# Fitting a minibinder to molybdopterin-guanine dinucleotide biosynthesis protein B

The surface considered here, on bacterial molybdopterin-guanine dinucleotide biosynthesis protein B, comprises stretches of β-strand together with neighboring loops and helices. It presents a mixture of nonpolar, polar and charged side chains to a 63-residue minibinder.

Target sequence: MEEFSEAQRRLREEAPPGPEAGAAARQPALVAIVGKSDSGKTTLIERLLPELTALGLRVGTVKHDAHDFEIDHPGKDSWRHGQAGAAAYAVASPHRLAYVARLDAELPLTAIARRFFGDCDLVLAEGYKRTAPHRVEVFRCAAGHREPLCQPGEALAVVTDADLPHPHRFALDDAAGLARFLAARLDTLRDY

Starting binder sequence: MLTVEEVIDNLKALKREAKEENPDASYKPEVSDDEEFQVFSLSMKEPDEEEFEPLFLVILIKQ

Computed backbone of the complex, before any changes:
């Protein structure tokens, strides 16, 4: 392998060595949908995604406590290696790749957003009620709850069937209104 | 052994490569985060398909 060409050397000399300005693409906007159990967080996100996509946004999702996740791992040899203490393993097929590894540390929500969703405009998190920097609460009186999860002013908007005092209140079925509201605030939602 | 940072960098590369290979497809990146796992996934849907199919799934087991 020969060394770099003269043109390649000049391109390197002209590349700024600085703070990765070209790689410092703005982090995605991040907002969590929070609320008490059975408030309709998942349903709201499912309705919200097509509305946000229709507005031209690239949207990623994070779900906290996703007990409905299934992986093809029980009883497989590769899964047993992971359970027996192997640091990592991979399972590949013609149509998918699964890679399993033990973490030396878990990623907090903000790191997930910055590091995995850097090519998204907005990340919707379901949950993270205590750690999310920006929150929208879903409060469903019909689910039997009498009080919202958030204190006044903690949520930037509320989605509810109740007459809650909030400057930014949306009906449970108004995902389109909420989507426009979030899209108008992306710069604010990138501050975390 | 790979660090969390190296795993995430590999995931970003896999996601970029998938989009470069099939730019007309729709992609759905997702993360599931529970008490035992963080699962990073990318699903893809070709323009003439109705359902997303998984391309890759990376499971990080919490200590």
């Amino acid at each position: 392998m020969e060394e770099f060409s003269e043109a390649q050397r000049r391109l390197r000399e002209e590349a700024p060595p600085g703070p990765e300005a070209g790689a410092a693409a703005r982090q995605p906007a991040l907002v969590a949908i929070v609320g008490k159990s059975d408030s309709g967080k998942t349903t709201l996100i499912e309705r919200l995604l097509p509305e946000l996509t229709a507005l031209g946004l690239r949207v990623g999702t994070v779900k906290h406590d996703a007990h409905d996740f299934e992986i093809d791992h029980p009883g497989k040899d590769s899964w047993r290696h992971g359970q027996a203490g192997a640091a990592a393993y991979a399972v590949a097929s013609p149509h998918r790749l699964a890679y399993v590894a033990r973490l030396d540390a878990e990623l907090p929500l903000t790191a997930i957003a910055r590091r995995f969703f850097g090519d998204c405009d907005l990340v919707l998190a379901e949950g993270y009620k205590r750690t999310a920097p920006h929150r929208v609460e879903v409060f469903r009186c019909a689910a039997g709850h009498r009080e919202p999860l958030c204190q006044p002013g903690e949520a930037l908007a509320v989605v509810t069937d109740a007459d809650l005092p909030h400057p930014h209140r949306f009906a449970l079925d108004d995902a389109a209104g909420l989507a426009r509201f979030l899209a108008a605030r992306l710069d604010t939602l990138r501050d975390y | 052994m790979l660090t969390v940072e190296e795993v995430i960098d590999n995931l970003k590369a896999l996601k970029r490569e998938a989009k470069e290979e099939n730019p007309d497809a729709s992609y759905k990146p997702e993360v599931s985060d529970d008490e035992e796992f963080q699962v990073f996934s990318l699903s893809m849907k070709e323009p003439d398909e109705e359902e997303f199919e998984p391309l890759f799934l990376v499971i990080l087991i919490k200590q």

All structures and binding effects described here were predicted by computation, and none is an experimental result. Each candidate carried one or two mutations in the binder and was compared with the current lead, the best design up to that point.

## The binder's strands and first helix

The starting design could not be placed on the target with confidence, so none of its residues had dependable contacts. The first candidate combined Glu5Pro, in the binder's first helix, with Asp33Ala, in its first strand. The result was a predicted loss, and its placement remained uncertain. Proline may have disturbed the helix, but the two mutations could not be judged separately.

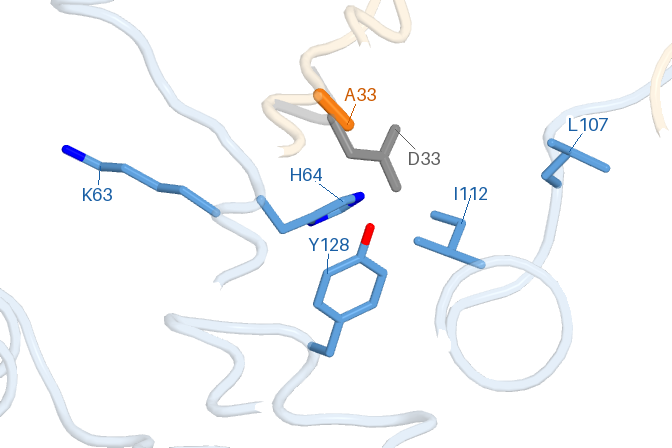
Asp33Ala near target Lys63, His64 and Tyr128, with the old side chain in gray, the new one in orange and target residues in blue. The close-ups each come from a single predicted structure, whose polar contacts are dashed; the text goes by what most predictions agree on, which may be fewer bonds.

Ile59Lys put a positive charge in place of a branched hydrocarbon in the binder's third strand. This candidate was a poorer predicted binder. It too lacked a reliable position, leaving no contacts to explain the difference.

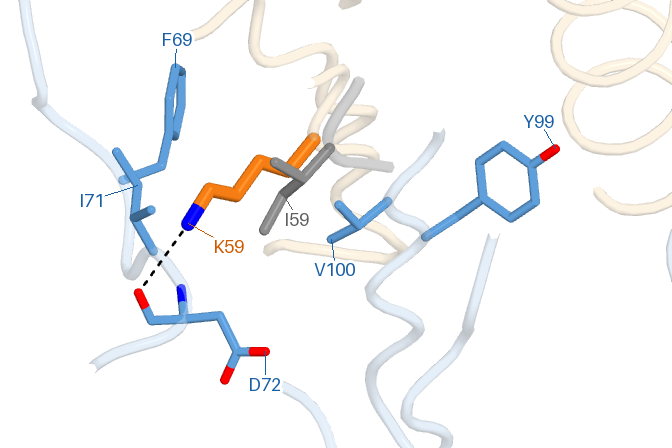
Ile59Lys with target Phe69, Ile71, Asp72, Tyr99 and Val100.

A more conservative pair joined Ile59Leu to Lys62Arg, in the loop after that strand. Although both mutations preserved the general chemistry of their positions, binding was predicted to be weaker. No well-defined complex emerged to show why.

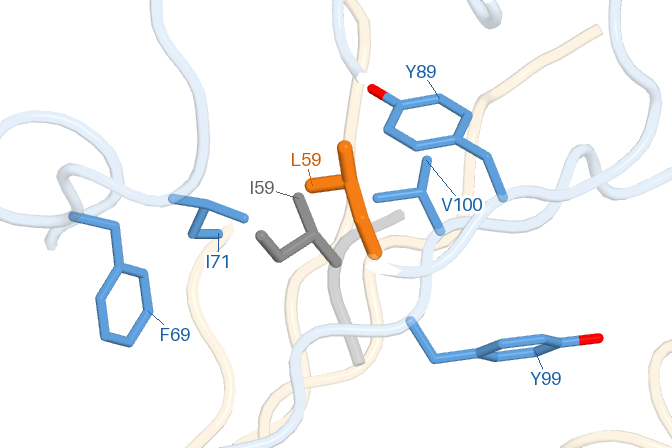
Ile59Leu with target Phe69, Ile71, Tyr89, Tyr99 and Val100.

Ile61Ser placed a small polar residue at the end of the third strand. The candidate was expected to be a weaker binder, again without a settled position. Serine favors strands less than isoleucine does, which may have contributed.

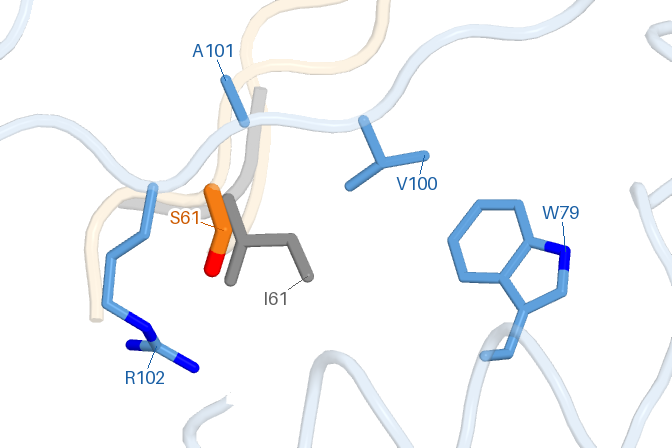
Ile61Ser with target Trp79, Val100, Ala101 and Arg102.

The next candidate paired Phe40Lys, in the second strand, with Lys62His. It gave a predicted loss. Trading an aromatic ring for a charge could have removed useful nonpolar surface, but neither mutation could be blamed on the basis of so uncertain a complex.

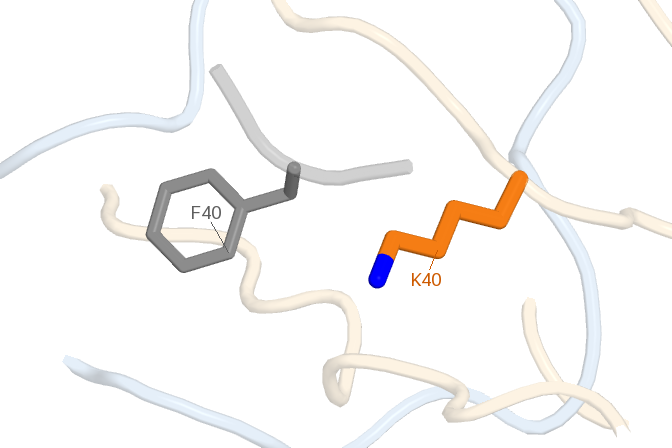
Phe40Lys, with the old binder superimposed on the new pose and no target residue near enough to draw.

Lys62Arg was then tested alone, keeping the loop's positive charge while enlarging the group that carried it. This was also a poorer predicted binder. Its position stayed unresolved, and the cause was unclear.

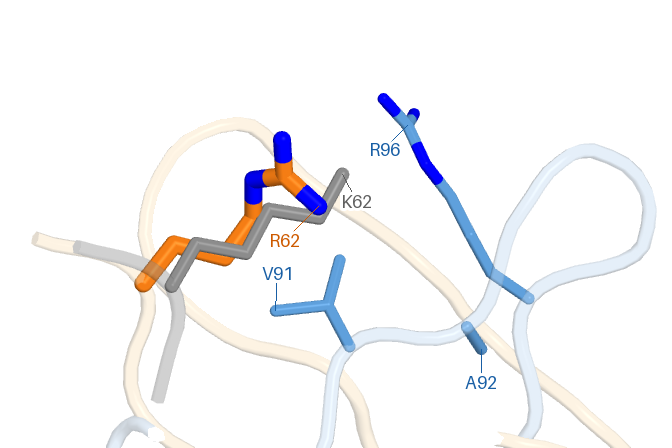
Lys62Arg near target Val91, Ala92 and Arg96, with the old binder superimposed on the new pose.

Glu35Lys reversed a charge in the loop between the first and second strands. Predicted binding was essentially unchanged. The candidate gained no dependable contacts, and the starting design remained the current lead.

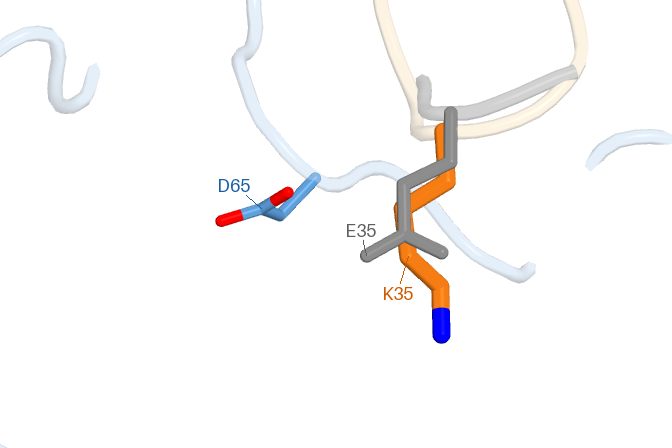
Glu35Lys beside target Asp65.

Ile8Phe introduced an aromatic ring into the first helix, where the isoleucine had no established partner. The modelled interface improved greatly, and the binder now took up a defined position. Its Phe8 lay against target Leu107, Arg115 and Phe116. The broad ring probably suited this patch because it could cover a leucine, another ring and the hydrocarbon portion of an arginine together. This candidate became the current lead.

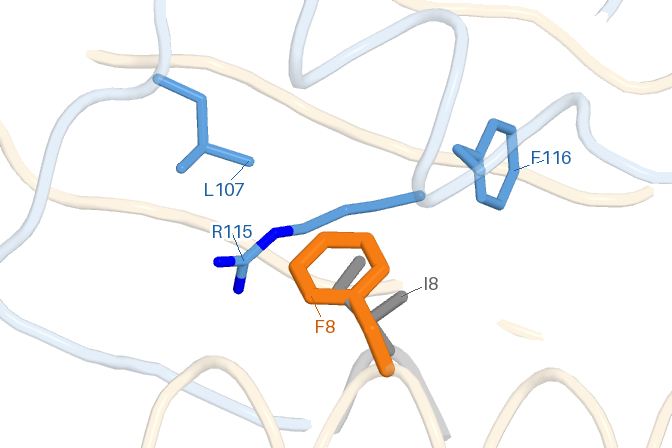
Ile8Phe with target Leu107, Arg115 and Phe116.

## The polar rim and the helix face

Glu17Asn and Gln63Glu were introduced together. In the current lead, binder Glu17 only grazed target Ala7, whereas binder Gln63 rested against target Asp104 and hydrogen-bonded to it. The pair caused a large predicted loss, and the binder no longer had a reliable position. Repulsion between the new glutamate and target Asp104 was a plausible cause, although an effect of Glu17Asn could not be excluded.

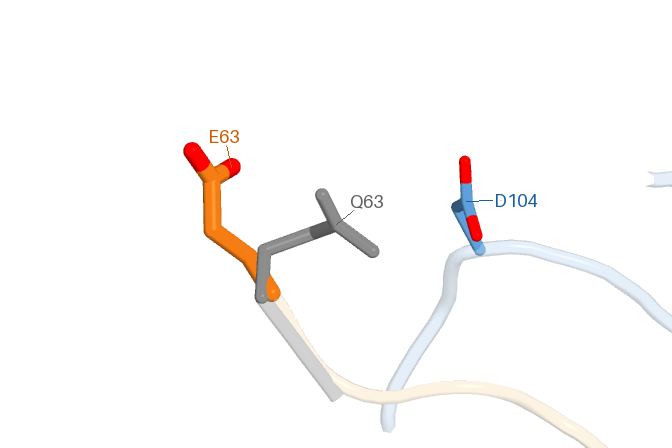
Gln63Glu beside target Asp104, with the variant superimposed on the earlier design's pose.

Ser32Leu enlarged a first-strand residue that had only brushed target Lys63 and Ala66. Predicted binding stayed about the same. The leucine packed against target Ala66, but binder Val58 lost its contact with target Ala101, so the two changes may have offset each other. The mutation was not retained.

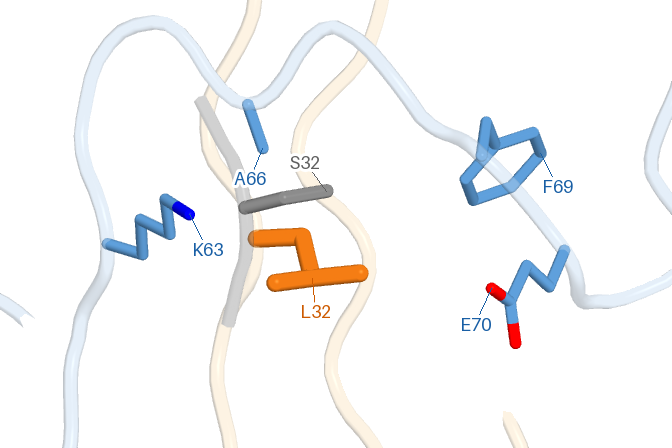
Ser32Leu with target Lys63, Ala66, Phe69 and Glu70.

Gln38Glu altered a second-strand residue that lay against target Glu106 and hydrogen-bonded to the backbone of target Leu107. The candidate was predicted to bind far more weakly and could not be placed with confidence. Glutamate resembles glutamine in shape, but its side chain cannot ordinarily donate a hydrogen bond, and it would have brought a negative charge next to target Glu106. Either difference could account for the result.

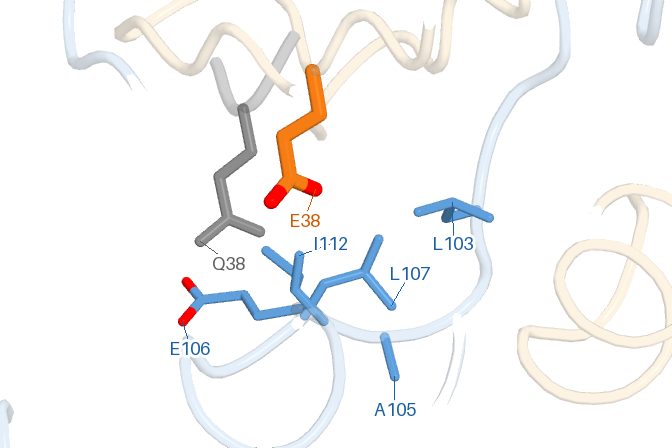
Gln38Glu with target Leu103, Ala105, Glu106, Leu107 and Ile112.

Leu11Pro replaced a helix residue that contacted the rings of target Tyr99 and Phe116. A large predicted loss followed, with no dependable complex. Proline lacks both the reach of leucine and the backbone NH needed for helical hydrogen bonding, so it probably removed packing and distorted the helix that carried binder Phe8.

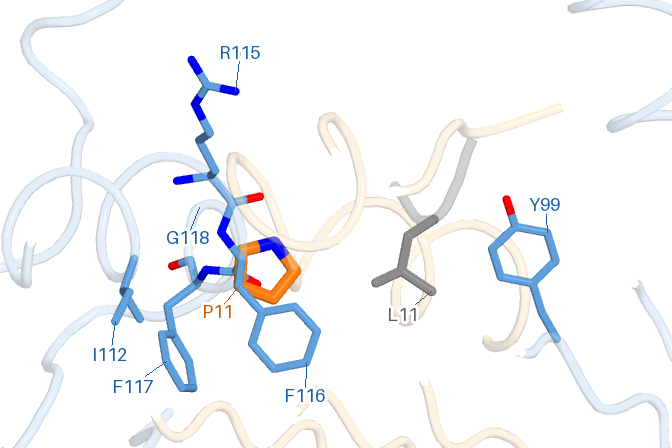
Leu11Pro near target Tyr99, Arg115 and Phe116, with the variant superimposed on the earlier design's pose.

## The paired strands and the adjoining loop

Ile59Leu and Leu60Phe changed neighbors in the third strand. Binder Ile59 had touched target Trp79 and formed backbone hydrogen bonds with target Ala101 and Leu103, while binder Leu60 lay against target Leu103, Ala105 and Leu107. The modelled interface deteriorated sharply.

The binder shifted, its Leu59 now pairing with target Tyr99 and Ala101 and touching Val100, and its Phe60 resting on target Ala101 and Leu103. New contacts formed near the binder's N-terminus, but its Val4 and Val7 left target Leu103. The altered shapes apparently favored a different register, or alignment of the paired strands, though neither mutation could be singled out.

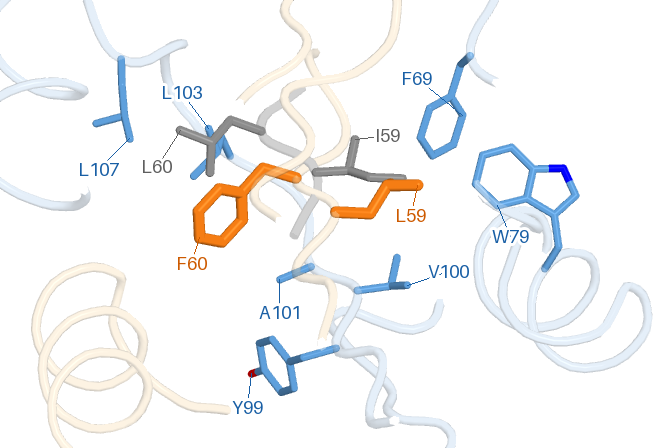
Ile59Leu and Leu60Phe with target Trp79, Tyr99, Val100, Ala101, Leu103 and Leu107.

Val39Ser and Val58Thr each put a hydroxyl group into a binder strand. Val39 had no consistent target partner, whereas Val58 contacted target Tyr99 and Ala101. This candidate was expected to be a much weaker binder, and its position became uncertain. Threonine may have suited that nonpolar contact poorly, or serine may have destabilized the binder's own sheet.

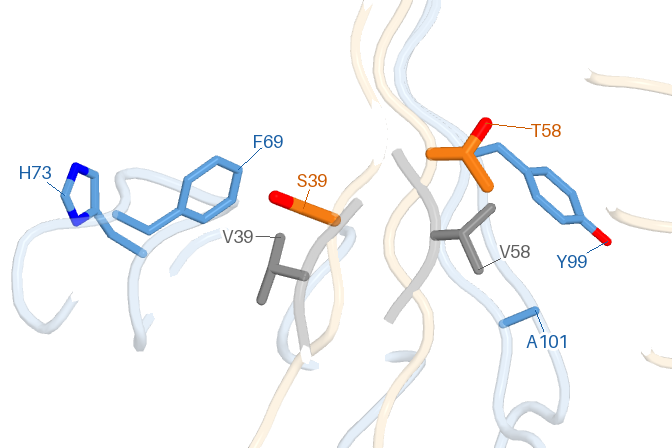
Val39Ser and Val58Thr with target Phe69, His73, Tyr99 and Ala101.

Ile59Ser, tested alone, shortened the side chain that touched target Trp79, at a position whose backbone paired with target Ala101 and Leu103. It was a far poorer predicted binder, with no reliable placement. Serine could in principle make the same backbone bonds, so the result suggested that the nonpolar bulk and strand preference of isoleucine helped hold them in place.

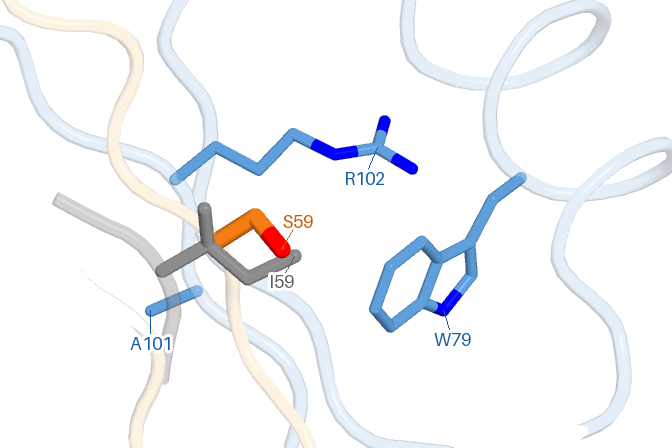
Ile59Ser near target Trp79, Ala101 and Arg102, with the variant superimposed on the earlier design's pose.

Ser32Leu was next combined with Asp34Ser. Binder Ser32 had lightly touched target Lys63 and Ala66, and binder Asp34 had made only glancing contact with target Asp65, Ala66 and His67. The candidate was predicted to bind more tightly and became the current lead.

Its Leu32 packed against target Lys63, Ala66 and Ile71, its Ser34 met target Ala66, and its Asp33 gained a backbone hydrogen bond to that alanine. In the third strand, Phe56 gained target Ala98 and Ile59 gained target Arg102, while Val58 and Ile61 lost target Ala101 and Arg102, respectively. Since Ser32Leu alone had made little difference, the gain appeared to require Asp34Ser, by itself or together with the leucine. Removing a negative charge near target Asp65 may have let the loop settle closer.

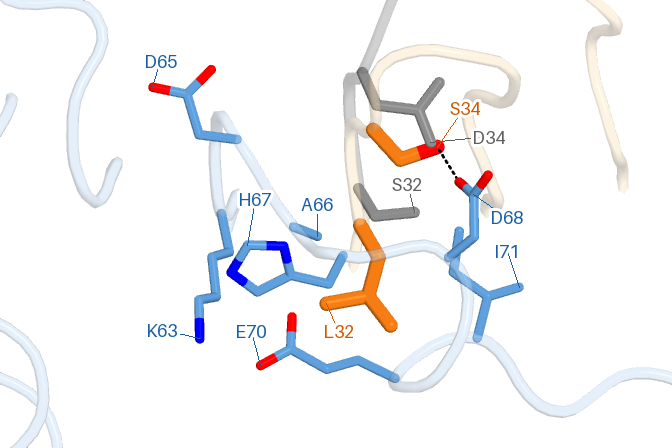
Ser32Leu and Asp34Ser with target Lys63, Asp65, Ala66, His67 and Ile71.

Phe8Ile restored the original helix residue and was accompanied by Ile59Tyr. Binder Phe8 had covered target Leu107, Arg115 and Phe116, while binder Ile59 now contacted target His73 and Arg102 and still paired with Ala101 and Leu103. The combination produced a large predicted loss.

Binder Ile8 kept target Leu107 and Arg115 but missed Phe116. Binder Tyr59 reached target Ile71, Asp72, His73, Trp79 and Val100 and hydrogen-bonded to the Asp72 backbone, but the binder shifted, moving this residue's strand pairing to target Tyr99 and Ala101. Both the missing ring at position 8 and the altered register probably mattered, and the tyrosine's extensive contacts did not compensate.

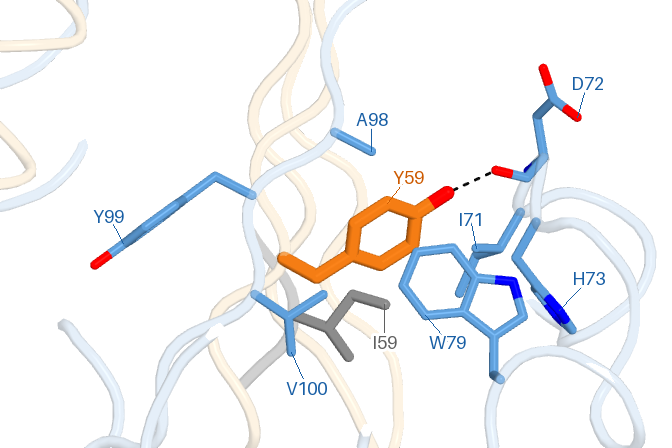
Ile59Tyr with target Ile71, Asp72, His73, Trp79, Tyr99 and Val100.

Leu57Gln put a polar amide in place of a third-strand side chain that contacted target His73 and Pro74, at a position whose backbone paired with target Tyr99 and Ala101. The modelled interface deteriorated markedly. The glutamine lost the packing and paired instead with target Leu97 and Tyr99, while binder Leu32 and Ser34 moved onto target Phe69. The leucine's nonpolar contact with the target loop had probably helped fix the strand's register.

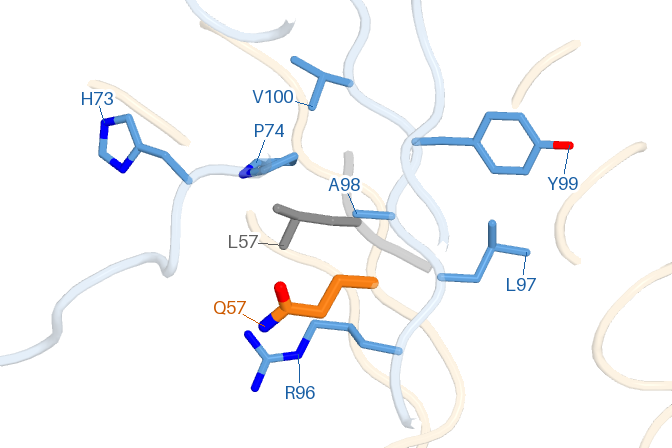
Leu57Gln with target His73, Pro74, Leu97 and Tyr99.

## The interface as a whole

The best design carried Ile8Phe, Ser32Leu and Asp34Ser. It was a far better predicted binder than the starting design, and its interface was modelled with confidence.

Final binder sequence: MLTVEEVFDNLKALKREAKEENPDASYKPEVLDSEEFQVFSLSMKEPDEEEFEPLFLVILIKQ

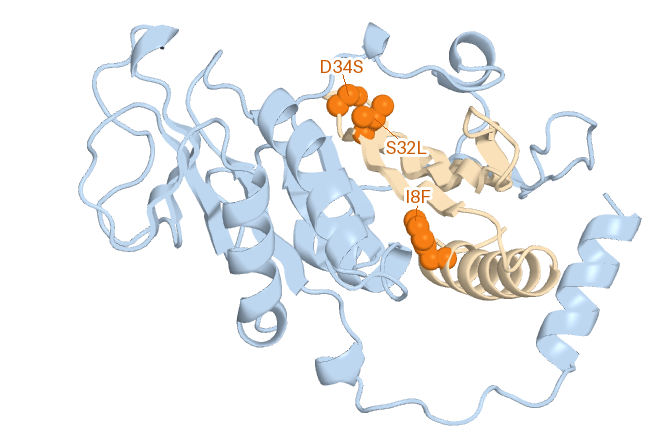
The complete final complex, with the target in pale blue, the binder in pale orange and side chains that differ from the start as orange spheres.

The predictions favored a binder that paired backbone to backbone with two stretches of the target. Binder residues 29, 31 and 33 ran along target Thr61 to Ala66, and binder residues 55, 57, 59 and 61 ran along target Ala98 to Ala105. The latter strand did best with aliphatic side chains of particular shapes: leucine at 57 against target His73 and Pro74, isoleucine at 59, and, on less direct evidence, valine at 58 and leucine at 60.

The nonpolar patch around target Leu107 and Phe116 favored an aromatic ring at binder position 8, the clearest single predicted gain, supported by binder Leu11 and Phe40. At the acidic rim, the models preferred neutral polar side chains: glutamine at 38 beside target Glu106 and, from paired mutations, glutamine at 63 beside target Asp104 and serine at 34, with leucine at 32, near target Asp65 and Ala66. Salt bridges joined binder Lys15 and Lys19 to target Asp119, binder Glu36 to target Arg80, and binder Lys62 to target Glu106, although their individual contributions were not established.

The predictions argued against proline in the contacting helix, added negative charge beside the target's acidic residues, polar replacements in the third strand, and bulkier residues that gained local contacts at the expense of strand register.